# Designing a nanobody against a hydrogenase subunit

The target was membrane-bound hydrogenase subunit beta, or possibly one domain of it. The binding site ran from a helix, through a short loop, onto a strand. All structures and outcomes here were computed, with no experimental confirmation.

The target sequence: MNVDEFVKAFGERFPEAEIRVSENKQPHPKRRVWVEIDREKFHDAMKFVKELDPKAQFSIIIGMDAGDRLLAKYHLEMFWEEGGSLSLVIGTSVPKDDPKLPTVTDIFPSALPYERENQEFLGLFFEGIPDPRRLFLPDDFPEGIYPLRLDETGIKPEMVKNAGHPYRMGGEKK

The starting nanobody: EVQLVESGGGVVQPGGSLRLSCVASRILADSLLMAWYRQTPGNQRDWLATILLDGTAKYADSVKGRFTVSRDNAKNTVYLQMNSLRPEDTALYYCRDNTNGYWGQGTLVTVSS

The two are predicted to dock like this:
């Protein structure tokens, strides 16, 4: 299935989705499909993607604090065995005061570590996640502090130790 | 770069009709999906309708039966026919090229007595 066929099929099934096709010409021409869809349709959209390509590869979830909302961008590679791979970014957003998303580990089991990462760094809440334990932050790291948020729950400048090298000293000021 | 320009907005009474136009600065032949959205202040944009290159149209439940989307590829234009307008249809109306990712600037529709 090529990019145009995918866009047509996805757009018919999810006509409300915002779709954009882009092209990266280096080192080789590669077309990428970008999709933005409401969180209420997101799990069904991921199921539809898996139905179109049962061998789709899950790459990563990139979370971001956009000020008033949290964004989640899911990166996949589709149809790669057919010699015409399609790069898909399917995204959604949630309010910061209700940051719930469905888990997609029932569709893509390899999503689990990325869901755990986004929970601990951004405070996204993945409903139904099979293992919500922290992956990177220490167990005694304060609850309700999310290092990648841009609000009062994020890391503040006074929390950073040795402004020149915070990672070496665990982030406390020296 | 494609520019989309909406027009046809204005003030109408409840039960009235308007026809919105969205004119593209370039040929729409490569745009598989064209769509209409609307937005009220302080809210996210609501999807209204999508029309495919082959003329297949899809609608949100809130406007189904009242709104009709159509396209004239020879004129690089997409239309939204709005009938039986209600005060809650008051919004800024946008068209979007849902294949190439271009937004129009919007046209204001006000439905009031």
């Amino acid at each position: 299935m090529n990019v145009d066929e995918f866009v047509k099929a996805f757009g018919e099934r999810f006509p409300e989705a915002e779709i954009r096709v882009s092209e990266n010409k280096q080192p080789h021409p590669k077309r990428r499909v970008w999709v933005e869809i409401d969180r209420e349709k997101f799990h069904d959209a991921m199921k539809f993607v898996k139905e179109l390509d049962p061998k789709a590869q899950f790459s990563i979830i990139i979370g971001m604090d956009a000020g008033d909302r949290l964004l989640a961008k899911y990166h996949l590679e589709m149809f790669w065995e057919e010699g015409g791979s399609l790069s898909l970014v399917i995204g959604t957003s949630v309010p910061k005061d209700d940051p719930k998303l469905p888990t997609v580990t029932d569709i893509f089991p390899s999503a689990l570590p990325y869901e755990r990462e986004n929970q601990e760094f951004l405070g996204l809440f993945f409903e139904g996640i099979p293992d919500p334990r922290r992956l990177f932050l220490p167990d005694d790291f304060p609850e309700g502090i999310y290092p990648l948020r841009l609000d009062e729950t994020g890391i503040k400048p006074e929390m950073v130790k040795n402004a020149g090298h915070p990672y070496r000293m665990g982030g406390e000021k020296k | 770069e494609v520019q989309l320009v909406e027009s046809g907005g204005g003030v109408v009474q409840p039960g009235g009709s308007l026809r919105l136009s969205c004119v593209a600065s370039r040929i729409l032949a490569d745009s598989l999906l064209m769509a209409w959205y609307r937005q009220t202040p302080g809210n996210q944009r609501d999807w209204l309708a999508t029309i495919l290159l082959d003329g297949t149209a899809k609608y949100a439940d809130s406007v189904k039966g009242r709104f009709t989307v159509s396209r004239d590829n020879a004129k690089n234009t997409v239309y939204l026919q709005m009938n039986s307008l209600r005060p809650e249809d008051t919004a800024l109306y946008y068209c979007r090229d849902n294949t190439n990712g271009y937004w129009g600037q919007g046209t204001l529709v006000t439905v009031s007595s």

Numbering runs sequentially along each chain, without an antibody scheme. Each variant was built on, and compared with, the current lead, the best design at that point.

## CDR3 and the loops around it

The first variant put proline in place of the binder's Arg96 and leucines in place of Asn100 and Gly101. Arg96 had rested on the target's Glu18 and hydrogen-bonded to its Ile19 backbone. Asn100 and Gly101 had grazed target Arg20, and Gly101 also Ile19. The takeaway was that predicted binding deteriorated sharply. No reliable pose emerged, perhaps partly because proline cannot donate a hydrogen bond.

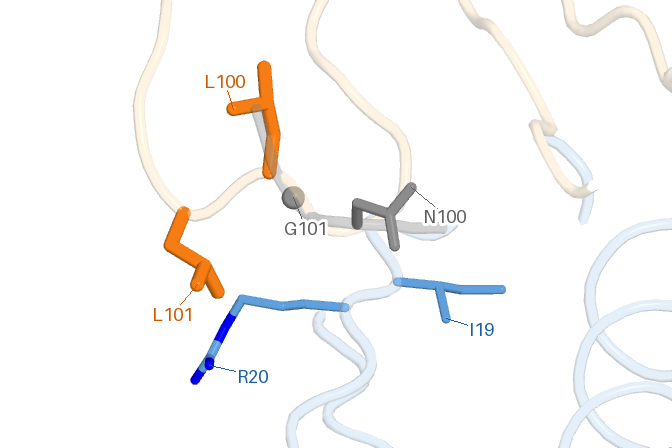
Leucines at binder positions 100 and 101 near target Ile19 and Arg20, with old side chains gray, new ones orange and target residues blue. These views use one predicted model apiece and draw its polar contacts as dashes; some don't hold up in repeat predictions, and the text doesn't count them.

Next came tyrosine in place of binder Leu52, arginine in place of Lys58 and aspartate in place of Asn98. The originals had touched, respectively, the target's Lys8 and Glu12, its Pro15, and its Ala17 backbone. In this variant, the modelled interaction was greatly weakened. The binder's placement became uncertain, and no single swap could be blamed.

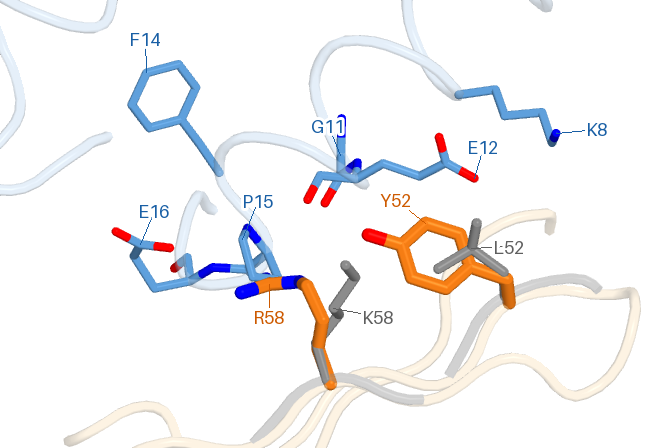
Binder Tyr52 and Arg58 near target Lys8, Glu12 and Pro15.

Another variant had tyrosine in place of binder Leu32, valine in place of Thr99 and aspartate in place of Gly101. Leu32 had leaned on target Asp4 and Val7, Thr99 had paired backbones with Val21, and Gly101 had brushed the strand. Under these swaps, binding was predicted to be strongly disfavoured. With no dependable pose, the cause stayed unclear.

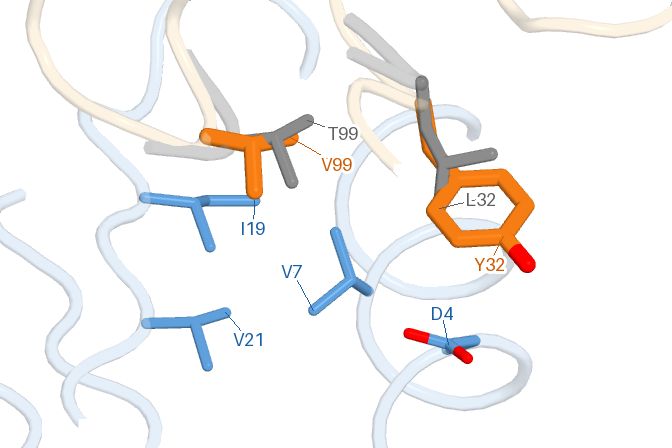
Binder Tyr32 and Val99 with target Asp4, Val7, Ile19 and Val21.

Leucine in place of binder Gly101, which had only skimmed target Ile19 and Arg20, was then tried alone. In the model, it left the binder better at binding, and this became the current lead. Leu101 lay against target Glu18, plausibly burying surface that glycine could not.

The pose also shifted. Binder Leu33 traded target Gly11 for Ile19, Leu52 reached Gly11, and Thr56 hydrogen-bonded to Lys8. Binder Leu32 let go of Asp4, and Trp47 lost its bond to the Pro15 backbone.

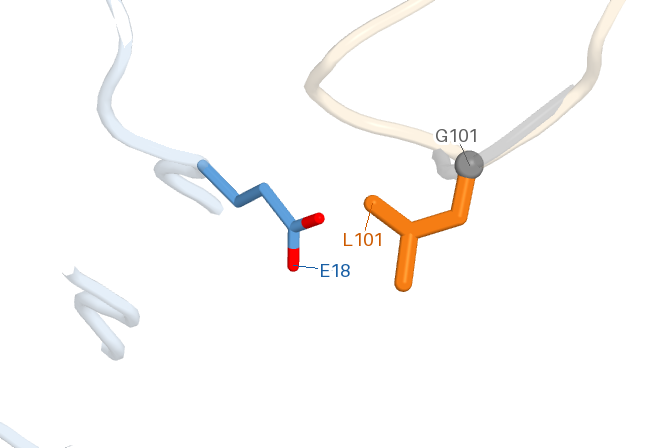
Leucine in place of binder Gly101, beside target Glu18.

The Leu101 lead then received tyrosine in place of Leu32, glutamine in place of Leu52 and phenylalanine in place of Asn98. Leu32 had touched target Val7, Leu52 had covered Lys8 and Gly11, and Asn98 had paired backbones with Ile19. Were the binder to take these on, the expected result would be a heavy loss of binding. No convincing pose formed, possibly because the rings crowded the interface.

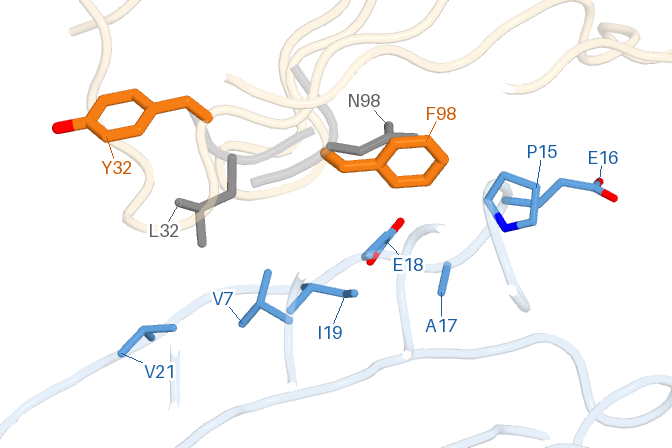
Binder Tyr32 and Phe98 near target Val7, Ala17 and Ile19.

Tyrosine in place of binder Thr99 followed. The threonine had hydrogen-bonded to the target's Ile19 backbone and rested on Arg20. My read was a large predicted drop in affinity. The model could not place the binder reliably, so the ring may have lacked room in this lead's arrangement.

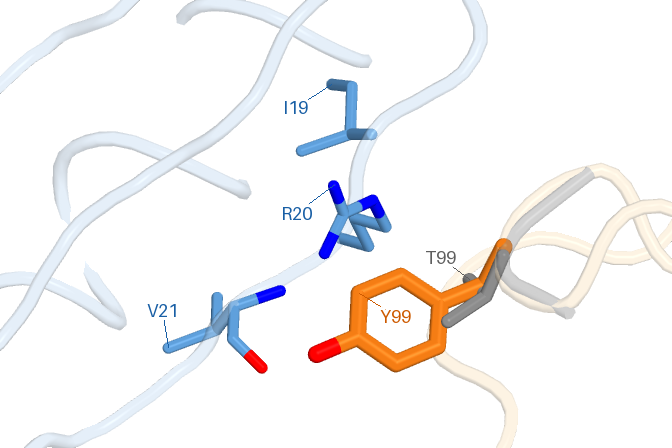
Tyrosine in place of binder Thr99, near target Ile19, Arg20 and Val21.

## CDR2 and the helix

One variant combined isoleucine in place of binder Leu52, threonine in place of Asp54 and tyrosine in place of Leu101. Leu52 had sat on target Lys8 and Gly11, Asp54 had formed a salt bridge with Lys8, and Leu101 had touched Glu18. The upshot was a steep decline in computed binding. No trustworthy pose remained, and losing the charge pair may have contributed.

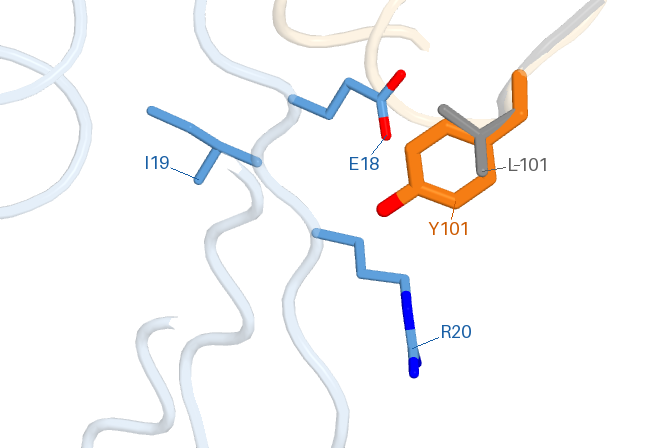
Tyrosine in place of binder Leu101, near target Glu18, Ile19 and Arg20.

Isoleucine in place of binder Thr56 changed a residue that had hydrogen-bonded to target Lys8 and touched Glu12. In this variant, the predicted interaction was much weakened. The pose was uncertain, perhaps because a hydrocarbon side chain suited these charged neighbours less than a hydroxyl did.

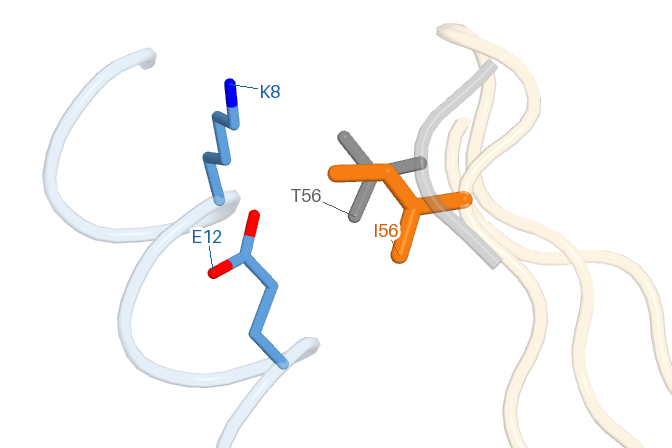
Isoleucine in place of binder Thr56, with target Lys8 and Glu12.

Phenylalanine in place of binder Leu52 enlarged the side chain lying over target Lys8 and Gly11. Under this swap, the modelled interaction was heavily disfavoured. No secure pose was found, suggesting that a rigid ring fitted the helix surface poorly.

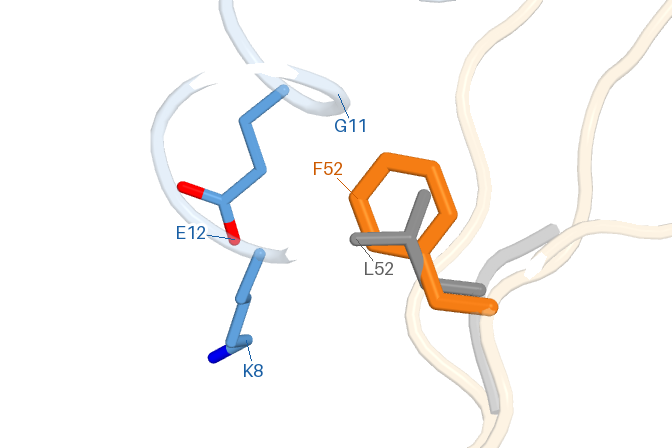
Phenylalanine in place of binder Leu52, with target Lys8, Gly11 and Glu12.

## CDR3 between the helix and the strand

The next variant put tyrosine in place of binder Thr99, arginine in place of Asn100 and glycine in place of Leu101. Thr99 had engaged target Ile19 and Arg20, Asn100 had no consistent partner, and Leu101 had rested on Glu18. In the model, the trio left the binder better at binding, making it the current lead.

Tyr99 now lay against target Asp4, Val7 and Val21, hydrogen-bonded to Asp4 and Arg31, and paired backbones with Val21. Arg100 and Gly101 only grazed the strand. The pose moved, restoring starting contacts such as binder Leu32 with Asp4 and Leu33 with Gly11, while Thr56 released Lys8.

Tyrosine seemed suited to this spot, with a ring for the valines and a hydroxyl for the charged residues. Since it had fared badly beside Asn100 and Leu101, its value apparently depended on one or both neighbouring swaps.

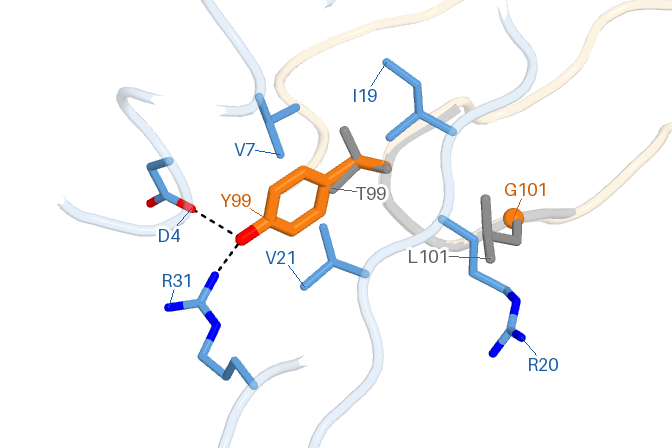
Binder Tyr99 and Gly101 with target Asp4, Val7, Arg20, Val21 and Arg31.

This lead then took serine in place of Ala29, isoleucine in place of Thr56 and serine in place of Tyr99. Ala29 had no regular contact, Thr56 had brushed target Glu12, and Tyr99 had spanned helix and strand. Were these adopted, the prediction would be a major loss of binding. The pose became unreliable, plausibly in part because serine lacked tyrosine's reach.

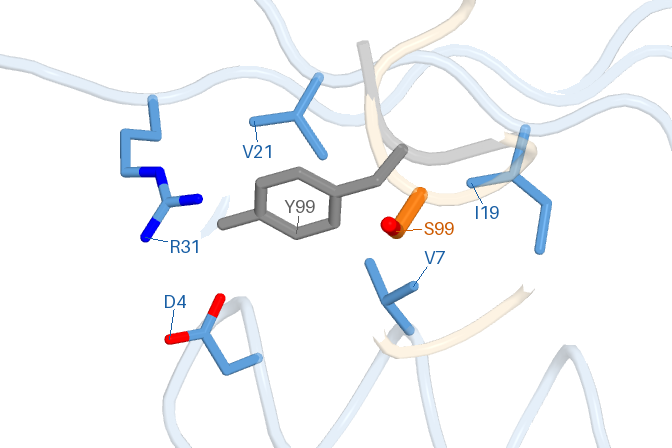
Serine in place of binder Tyr99, with target Asp4, Val7, Val21 and Arg31.

Glutamine in place of binder Asp54, glutamate in place of Asp97 and aspartate in place of Tyr99 came together. The old aspartates had lightly touched target Lys8 and Ile19, respectively, while Tyr99 had bonded to Asp4 and Arg31. I read this as a large fall in predicted affinity. No firm pose appeared, and repulsion between Asp99 and target Asp4 was one possible cause.

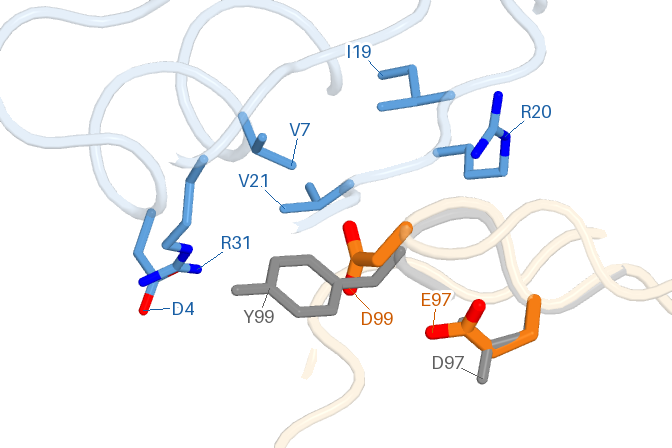
Binder Glu97 and Asp99 near target Asp4, Ile19, Val21 and Arg31.

Leucine in place of binder Asn98 altered a residue hydrogen-bonded to the target's Ala17 backbone. The takeaway was that computed binding deteriorated badly. The binder had no dependable placement, probably because leucine's side chain could not satisfy that exposed backbone.

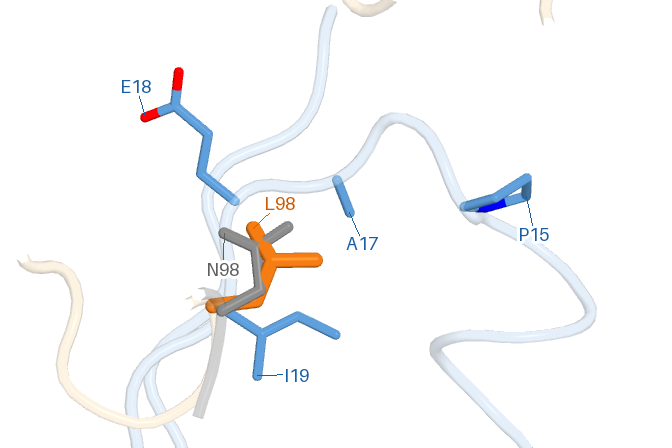
Leucine in place of binder Asn98, near target Pro15, Ala17 and Ile19.

## CDR1 and its neighbours

A further variant carried histidine in place of binder Leu32, leucine in place of Arg96 and isoleucine in place of Tyr99. Leu32 had touched target Asp4 and Val7, Arg96 had held Glu18 and Ile19, and Tyr99 had linked helix and strand. Here the modelled interaction was severely weakened. No clear pose survived, possibly because positions 96 and 99 both lost their polar groups.

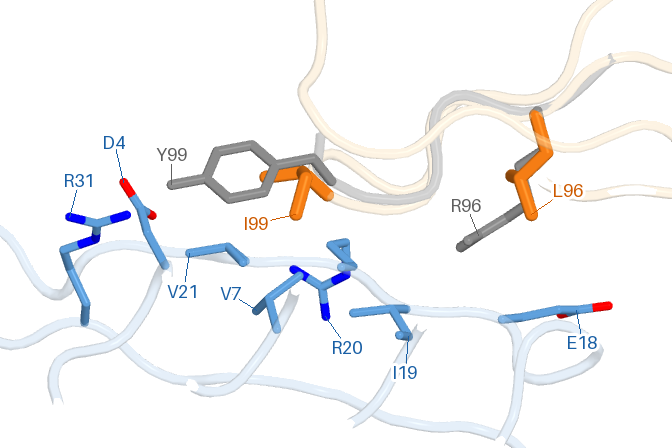
Binder Leu96 and Ile99 near target Asp4, Glu18, Ile19 and Arg31.

Tryptophan in place of binder Leu33 added bulk against target Val7 and Gly11. Under this swap, binding was predicted to be strongly disfavoured. Trp33 kept both contacts and reached Ile19, but binder Leu32 lost Asp4 and Asn98 lost its bond to Ala17. The larger ring may have pushed its neighbours off the target.

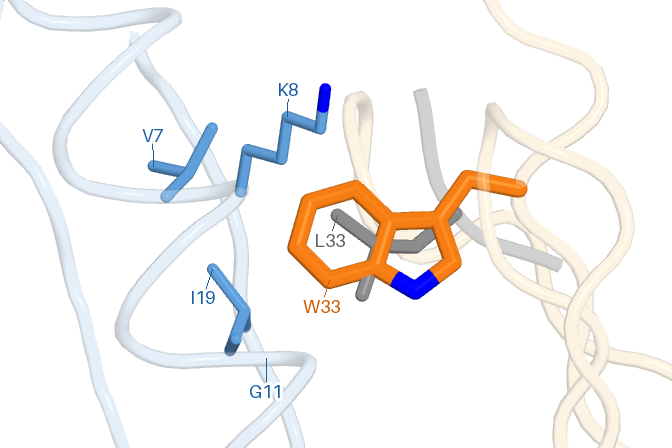
Tryptophan in place of binder Leu33, with target Val7, Gly11 and Ile19.

Lysine in place of binder Leu32 was combined with leucine in place of Thr50 and tyrosine in place of Asn98. Leu32 had rested on target Asp4 and Val7, while Thr50 and Asn98 had bonded to the backbones of Pro15 and Ala17, respectively. In the model, the binder ended up far worse at binding. Its pose was unresolved, perhaps because those backbone bonds were disrupted.

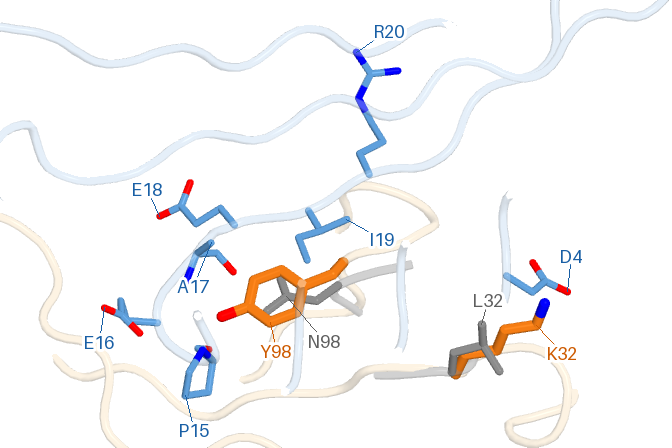
Binder Lys32 and Tyr98 near target Asp4, Ala17 and Ile19.

## The whole interface

The best design overall differed from the start only by tyrosine in place of Thr99 and arginine in place of Asn100. Its interface was modelled with confidence, and its predicted binding was far better than the start's.

The final sequence: EVQLVESGGGVVQPGGSLRLSCVASRILADSLLMAWYRQTPGNQRDWLATILLDGTAKYADSVKGRFTVSRDNAKNTVYLQMNSLRPEDTALYYCRDNYRGYWGQGTLVTVSS

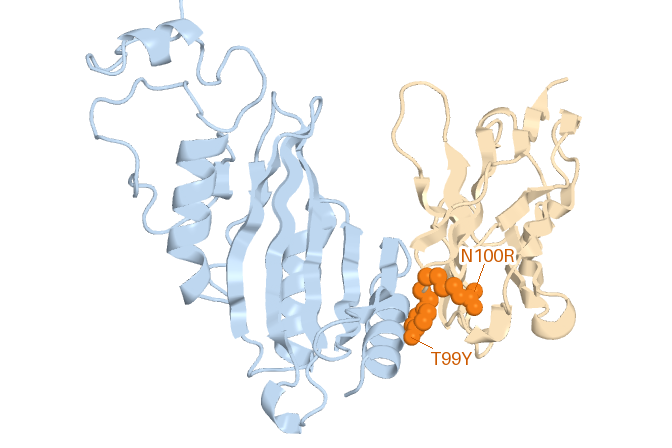
The final complex, with the target pale blue, the binder pale orange and the changed side chains as orange spheres.

The predictions favoured a binder with polar groups along the target's exposed backbone: Trp47 and Thr50 at Pro15, Tyr37 at Glu16 and Ala17, Asn98 at Ala17, and Arg96 at Ile19. Binder Tyr37, Arg96 and Trp103 also covered target Glu18. Against the helix, they favoured medium-sized hydrophobic side chains, the leucines at 32, 33 and 52. Tyr99 joined helix to strand with its ring and hydroxyl, but was favoured only alongside Arg100 and Gly101.

The predictions argued against large rings at binder positions 33 and 52, leucine at 98, and tyrosine at 99 combined with Asn100 and Leu101. They also disfavoured isoleucine at 56, at least where threonine had bonded to the target's Lys8.